# Antibody substitutions against an SseB N-terminal domain protein

The target is an SseB protein N-terminal domain-containing protein from unclassified Nocardioides.

Target sequence: MNDQQSTRQSPAPPVVYLPVQTDADGQVTDVKMLKLGDGRVALLAYTALDRLIDAWGDHQSWLLFETRKVDDIRQVKHFDVKLLDVDVPAELRPGPPQDVKA

Starting antibody Fv, with VH and VL each numbered sequentially: VH: QVQLVQSGAEVVKPGASVKVSCKASGYSSNIKVIHWVRQAPGQGLEWIGSINSAILYENYAQKFQGRATLTVDTSISTAYMELSRLRSDDTAVYYCTRFYSDGGTYMEVWGKGTTVTVSS VL: DIVMTQTPLSLSVTPGQPASISCKSSQSPVLPNQKSFYSWYLQKPGQSPQSLIYKISNRFSGVPDRFSGSGSGTDFTLKISRVEAEDVGVYYCGQRFQQTLTFGSGTKVEIK

All structures and outcomes are computed rather than measured, with each effect drawn from comparing predicted interfaces.

## Mutant 1

Problem: The template, meaning the best design so far, is initially the starting Fv. How does it respond to VH N52L/Y57V with VL L31D?

Solution: Predicted binding is far weaker. In the template, VH Asn52 and Tyr57 hydrogen-bond to the backbone of target Val28 and Leu64, respectively, and VL Leu31 rests against target Trp62. The substitutions remove those polar groups and put charge beside an aromatic ring. The mutant cannot be placed reliably, so the cause stays uncertain.

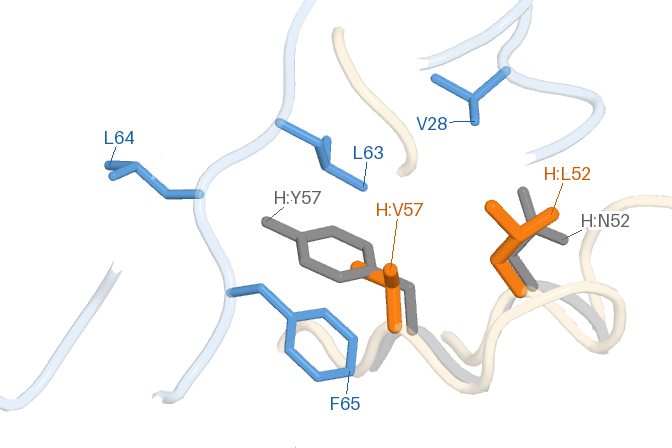
VH Y57V/N52L near target Val28, Leu63, Leu64 and Phe65, with old side chains gray, new ones orange and target residues blue. These views use one predicted model apiece and draw its polar contacts as dashes; only those that persist from model to model count as bonds in the text.

## Mutant 2

Problem: What follows from VH I55G/L56I with VL N33S?

Solution: This is a much poorer predicted binder, with no dependable pose. Glycine removes the VH Ile55 side chain that lies against target Asp30, Val31 and Phe65. Serine shortens VL Asn33, which bonds to the backbone of target Asp58 and Gln60. Lost packing is a plausible cause, but the substitutions cannot be separated.

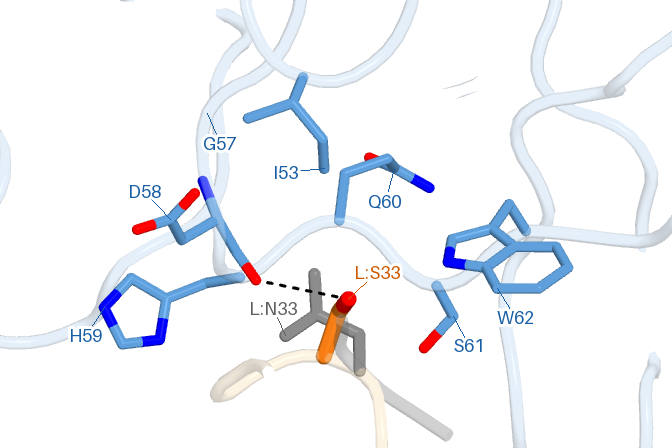
VL N33S beside target Ile53 and the stretch from Gly57 to Trp62.

## Mutant 3

Problem: How does VH N52F/I55A with VL N33Q compare with the template?

Solution: It is far less likely to bind, by the model, and its position is unresolved. Phenylalanine cannot reproduce the side-chain hydrogen bond of VH Asn52, alanine offers less greasy surface than VH Ile55, and glutamine moves the VL Asn33 amide outward. Any of these could contribute.

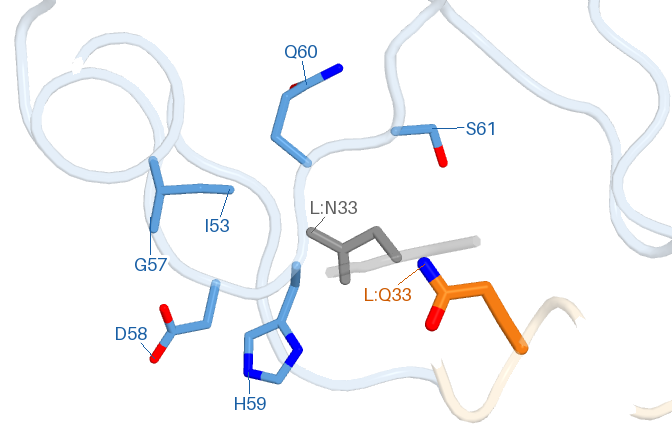
VL N33Q, overlaid on the template's pose, near target Asp58, His59 and Gln60.

## Mutant 4

Problem: What does VH Y57F, in CDR-H2, do alone?

Solution: Predicted binding is about the same, and the template stays. The ring still lies on Leu63 and Phe65 of a target strand, while the hydrogen bond to the target Leu64 backbone goes with the hydroxyl. That bond appears dispensable here.

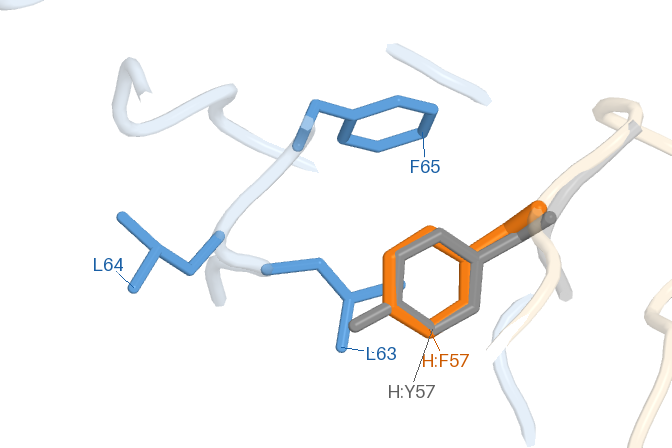
VH Y57F against target Leu63, Leu64 and Phe65.

## Mutant 5

Problem: What is the effect of VH L56D/Y57W with VL P32E?

Solution: The combination is predicted to diminish binding sharply. In the template, VH Leu56 touches target Gln75 and Val76, and VL Pro32 touches target Leu49 and Ile53. Acids may suit these largely nonpolar spots badly, and tryptophan may crowd VH position 57. Without a trustworthy pose, these remain guesses.

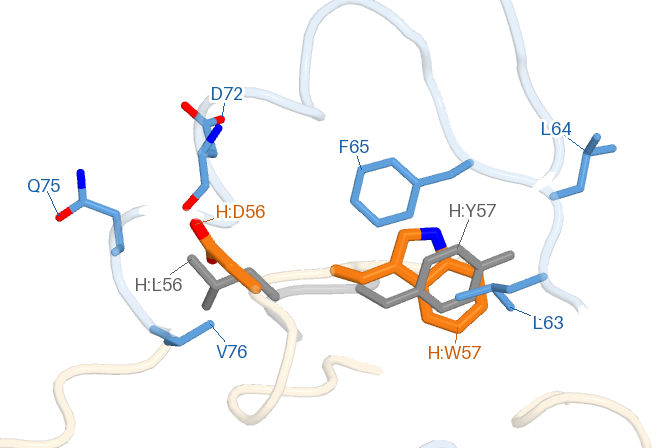
VH Y57W/L56D near target Leu63, Phe65, Asp72, Gln75 and Val76.

## Mutant 6

Problem: Does VH Y106F, in CDR-H3, change anything?

Solution: Predicted binding is essentially unchanged, so the substitution is not kept. Phenylalanine gives up the hydrogen bond to target Asp23 but stays against target Asp25. The hydroxyl seems to add little, perhaps because water can satisfy the aspartate equally well.

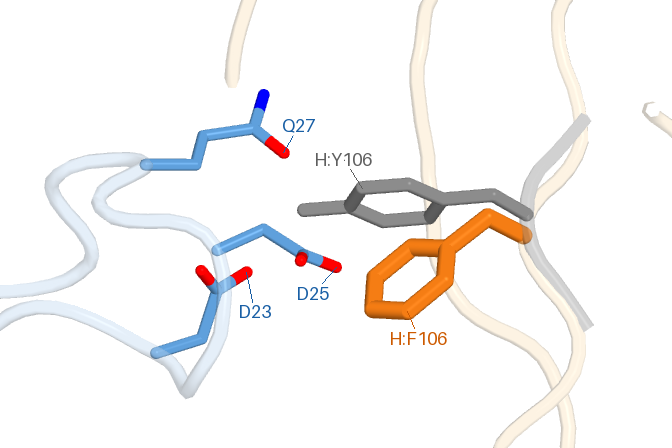
VH Y106F beside target Asp23, Asp25 and Gln27.

## Mutant 7

Problem: How does the single substitution VH I55T fare?

Solution: The mutant is expected to be a weaker binder. Threonine still meets target Asp30 and Val31 but no longer reaches Phe65. VH Tyr57 also loses its bond to target Leu64, while VL Lys55 gains one to the target Ala24 backbone. A smaller, more polar side chain probably fits this partly hydrophobic pocket less well.

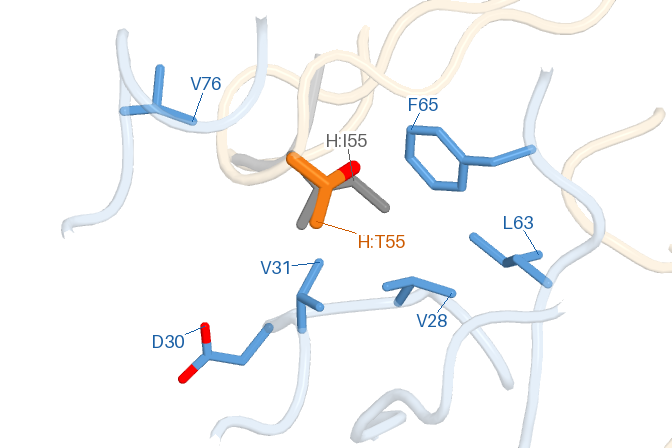
VH I55T among target Val28, Asp30, Val31 and Phe65.

## Mutant 8

Problem: What happens with VH N52F/Y57G and VL N33T?

Solution: Predicted binding is much weaker, and no reliable complex emerges. Both asparagines lose the amides that bond to target backbone, and glycine strips away the VH Tyr57 ring. Mutant 4 tolerates losing only the hydroxyl, so the ring may matter more, though this mixture cannot establish that.

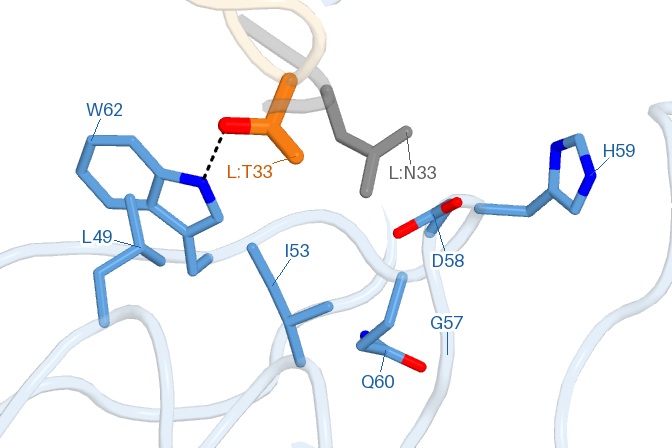
VL N33T near target Ile53, Asp58, His59, Gln60 and Trp62.

## Mutant 9

Problem: Where does VH A54N/F99Y with VL Q34G stand?

Solution: It is about as likely to bind as the template, by the model, and is not adopted. VH Asn54 stays at the fringe, like the alanine before it. VH Tyr99 only grazes target Asp25 and Gln27, losing the packing and backbone bond that Phe99 makes with Gln27. VL Gly34 lets go of target Trp62, but VL Gln98 now bonds to that residue's backbone and touches target Leu63, which may compensate.

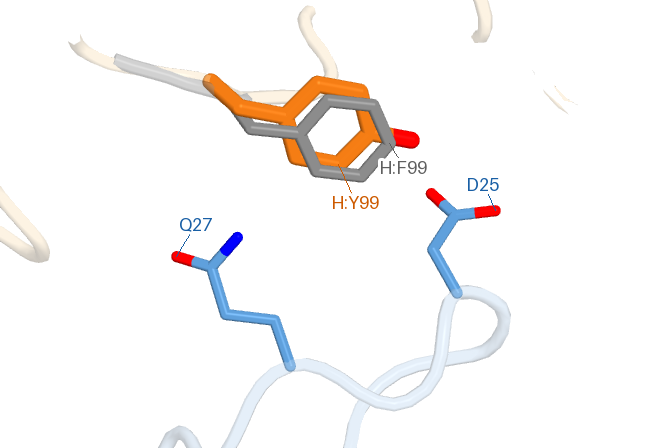
VH F99Y beside target Asp25 and Gln27.

## Mutant 10

Problem: What comes of VH N52M/L56I/Y57F, all in CDR-H2?

Solution: The result is a poorer predicted binder. VH Met52 touches target Val28 without the former hydrogen bond, while VH Ile56 and Phe57 keep their predecessors' packing. Elsewhere, VL Asn33 loses its bond to target Asp58, and VH His35 gains one to target Gln27. Since Y57F alone is neutral, N52M is a reasonable suspect, though it is not isolated.

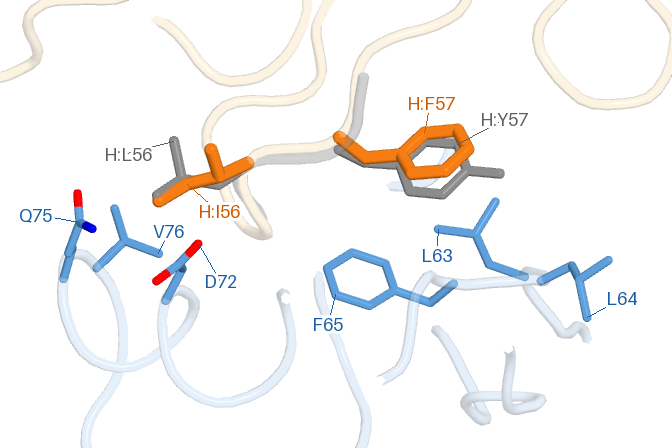
VH L56I/Y57F near target Leu63, Phe65, Gln75 and Val76.

## Mutant 11

Problem: What does VL N33K, in CDR-L1, do alone?

Solution: It is predicted to boost binding and becomes the template. Lysine rests on target His59 and gives up asparagine's bonds to the backbone of target Asp58 and Gln60. The loop rearranges its contacts: VL Pro32 and Gln34 lose their bonds to target Trp62, and VL Gln34 bonds to the target Gln60 backbone instead.

These contacts do not readily explain the gain. Positive charge near target Asp58 may help, although no salt bridge appears in this structure.

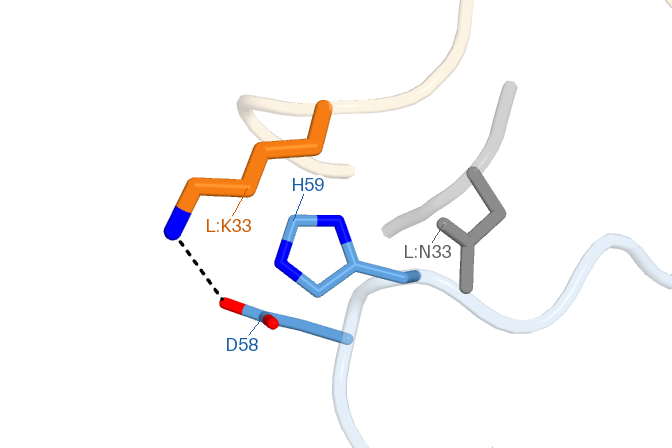
VL N33K by target Asp58 and His59, with the earlier binder overlaid on the mutant's pose.

## Mutant 12

Problem: With VL Lys33 in place, how does VH A54G/I55S/L56K fare?

Solution: It is expected to be a far weaker binder, and its pose is uncertain. In this template, VH Ile55 covers target Asp30 and Val31, and VH Leu56 lies along the target helix at Asp72, Gln75 and Val76. Serine removes nonpolar bulk, glycine may loosen the loop, and lysine adds charge. The first of these echoes mutant 7, but none can be blamed individually.

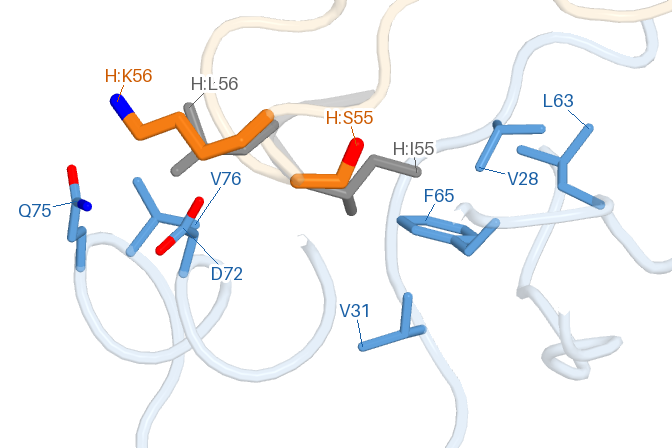
VH I55S/L56K, overlaid on the template's pose, near target Val31, Phe65, Asp72, Gln75 and Val76.

## Mutant 13

Problem: What is the effect of VH L56N/Y106R with VL L31Y?

Solution: Predicted binding is stronger, and all three substitutions join the template. Where leucine only packed, VH Asn56 hydrogen-bonds to target Gln75 and the target Asp72 backbone. VH Arg106 replaces tyrosine's hydrogen bond to target Asp25 with a salt bridge. VL Tyr31 covers target Leu49 and Ile53, as leucine does in the preceding template.

A neutral amide suits the helix's polar groups, and arginine complements the acidic loop. Both are plausible sources of the gain, but no substitution here is tested alone.

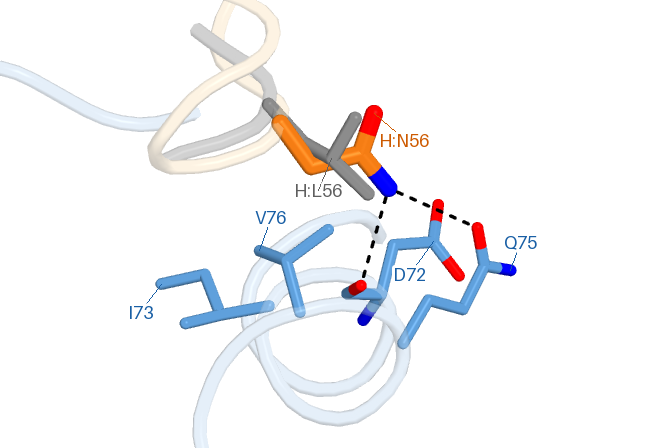
VH L56N against target Asp72, Ile73, Gln75 and Val76.

## Mutant 14

Problem: How does this template respond to VL R96N, in CDR-L3?

Solution: The mutant is less likely to bind, by the model. Neither side chain holds a lasting contact with the target. Yet VL Phe37 and Lys55 lose their packing and salt bridge, respectively, with target Asp25, and VH Phe99 loses its backbone bond to target Gln27. The arginine may act indirectly, supporting its neighbors or adding positive charge near the acidic loop.

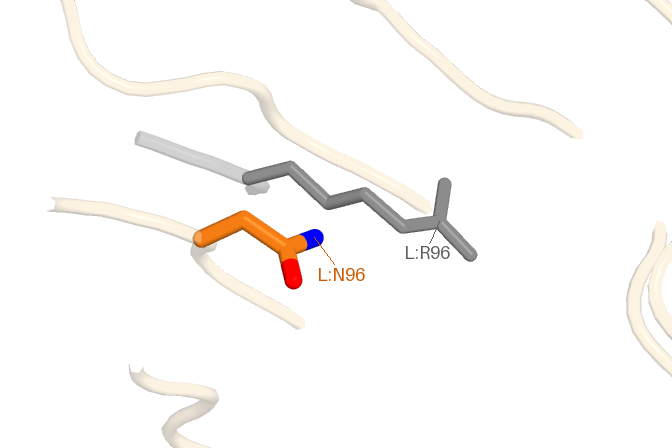
VL R96N, with no target residue close enough to be drawn.

## Mutant 15

Problem: What if VL R96N comes with VH V33N/E108R?

Solution: Predicted binding is far weaker than the template's, although each new side chain finds a partner. VH Asn33 bonds to target Gln27, VH Arg108 forms a salt bridge with target Asp25, and VL Asn96 bonds to both target residues. Meanwhile VH Phe99 shifts from target Gln27 to Asp23, and VH Glu58 loses its salt bridge with target Lys69. The new bonds may come at the cost of the overall fit.

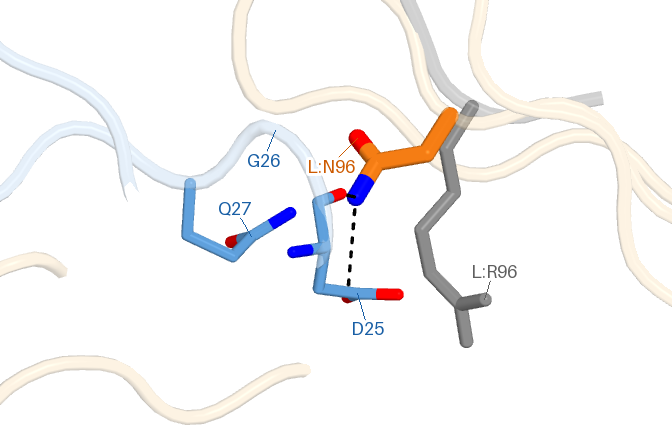
VL R96N beside target Asp25, Gly26 and Gln27.

## Mutant 16

Problem: And what if VL R96N comes with VH A54N/E108R?

Solution: Predicted binding is about level with the template, which is retained. VH Asn54 bonds to the target Val28 backbone and touches Thr29. VH Arg108 pairs with target Asp25, and VL Asn96 bonds to the backbone of target Asp25 and Gly26. However, VH Ile55 leaves target Asp30, and VH Tyr57 leaves target Leu63 and Leu64.

The added VH substitutions apparently offset the cost of R96N. Mutant 15 differs only at VH positions 33 and 54, so keeping Val33, adding Asn54, or both account for the gap between the two.

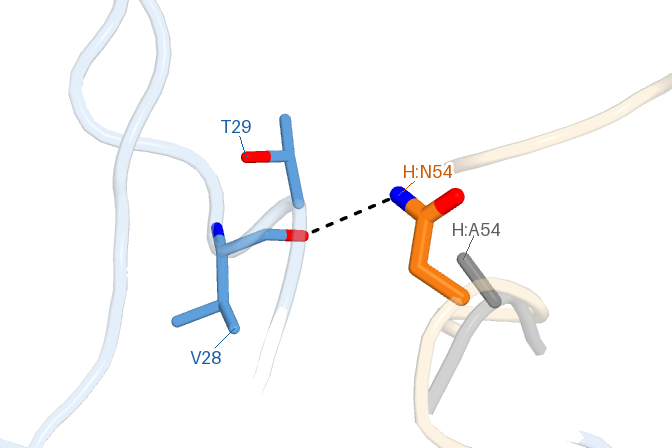
VH A54N beside target Val28 and Thr29.

## What the predictions favor

The best design is mutant 13, carrying VH L56N/Y106R and VL L31Y/N33K. It is a far better predicted binder than the starting Fv, with a confidently modelled interface.

Final sequence: VH: QVQLVQSGAEVVKPGASVKVSCKASGYSSNIKVIHWVRQAPGQGLEWIGSINSAINYENYAQKFQGRATLTVDTSISTAYMELSRLRSDDTAVYYCTRFYSDGGTRMEVWGKGTTVTVSS VL: DIVMTQTPLSLSVTPGQPASISCKSSQSPVYPKQKSFYSWYLQKPGQSPQSLIYKISNRFSGVPDRFSGSGSGTDFTLKISRVEAEDVGVYYCGQRFQQTLTFGSGTKVEIK

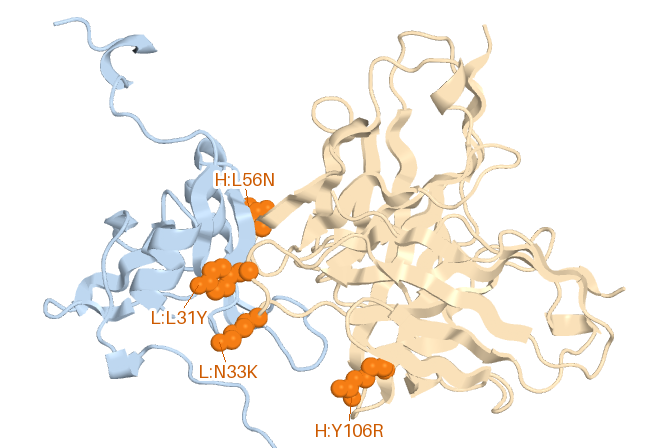
The final complex, with the target pale blue, the binder pale orange and side chains that differ from the start as orange spheres.

The predictions favor positive charge facing the target's acidic loops. VH Arg106 and VL Lys55 pair with target Asp25, and in this design VL Lys33 forms a salt bridge with target Asp58. The reverse pairing joins VH Glu58 to target Lys69.

The target's nonpolar patches appear to want substantial hydrophobic side chains: VH Ile55 at Val31, an aromatic ring at VH position 57 over Leu63 and Phe65, and VL Tyr31 over Leu49 and Ile53. Neutral amides suit its exposed backbone, with VH Asn52 at Val28, VH Asn56 at Asp72, VL Gln34 at Gln60 and VL Gln98 at Trp62. VH Phe99 holds target Gln27.

The predictions argue against shrinking VH Ile55 or replacing VL Arg96 alone with asparagine. With less certainty, since these come only in combinations, they also disfavor making VH position 52 hydrophobic, charging VH position 56 and removing the ring at VH position 57. Extra hydrogen bonds are no assurance of stronger predicted binding when established contacts are lost along the way.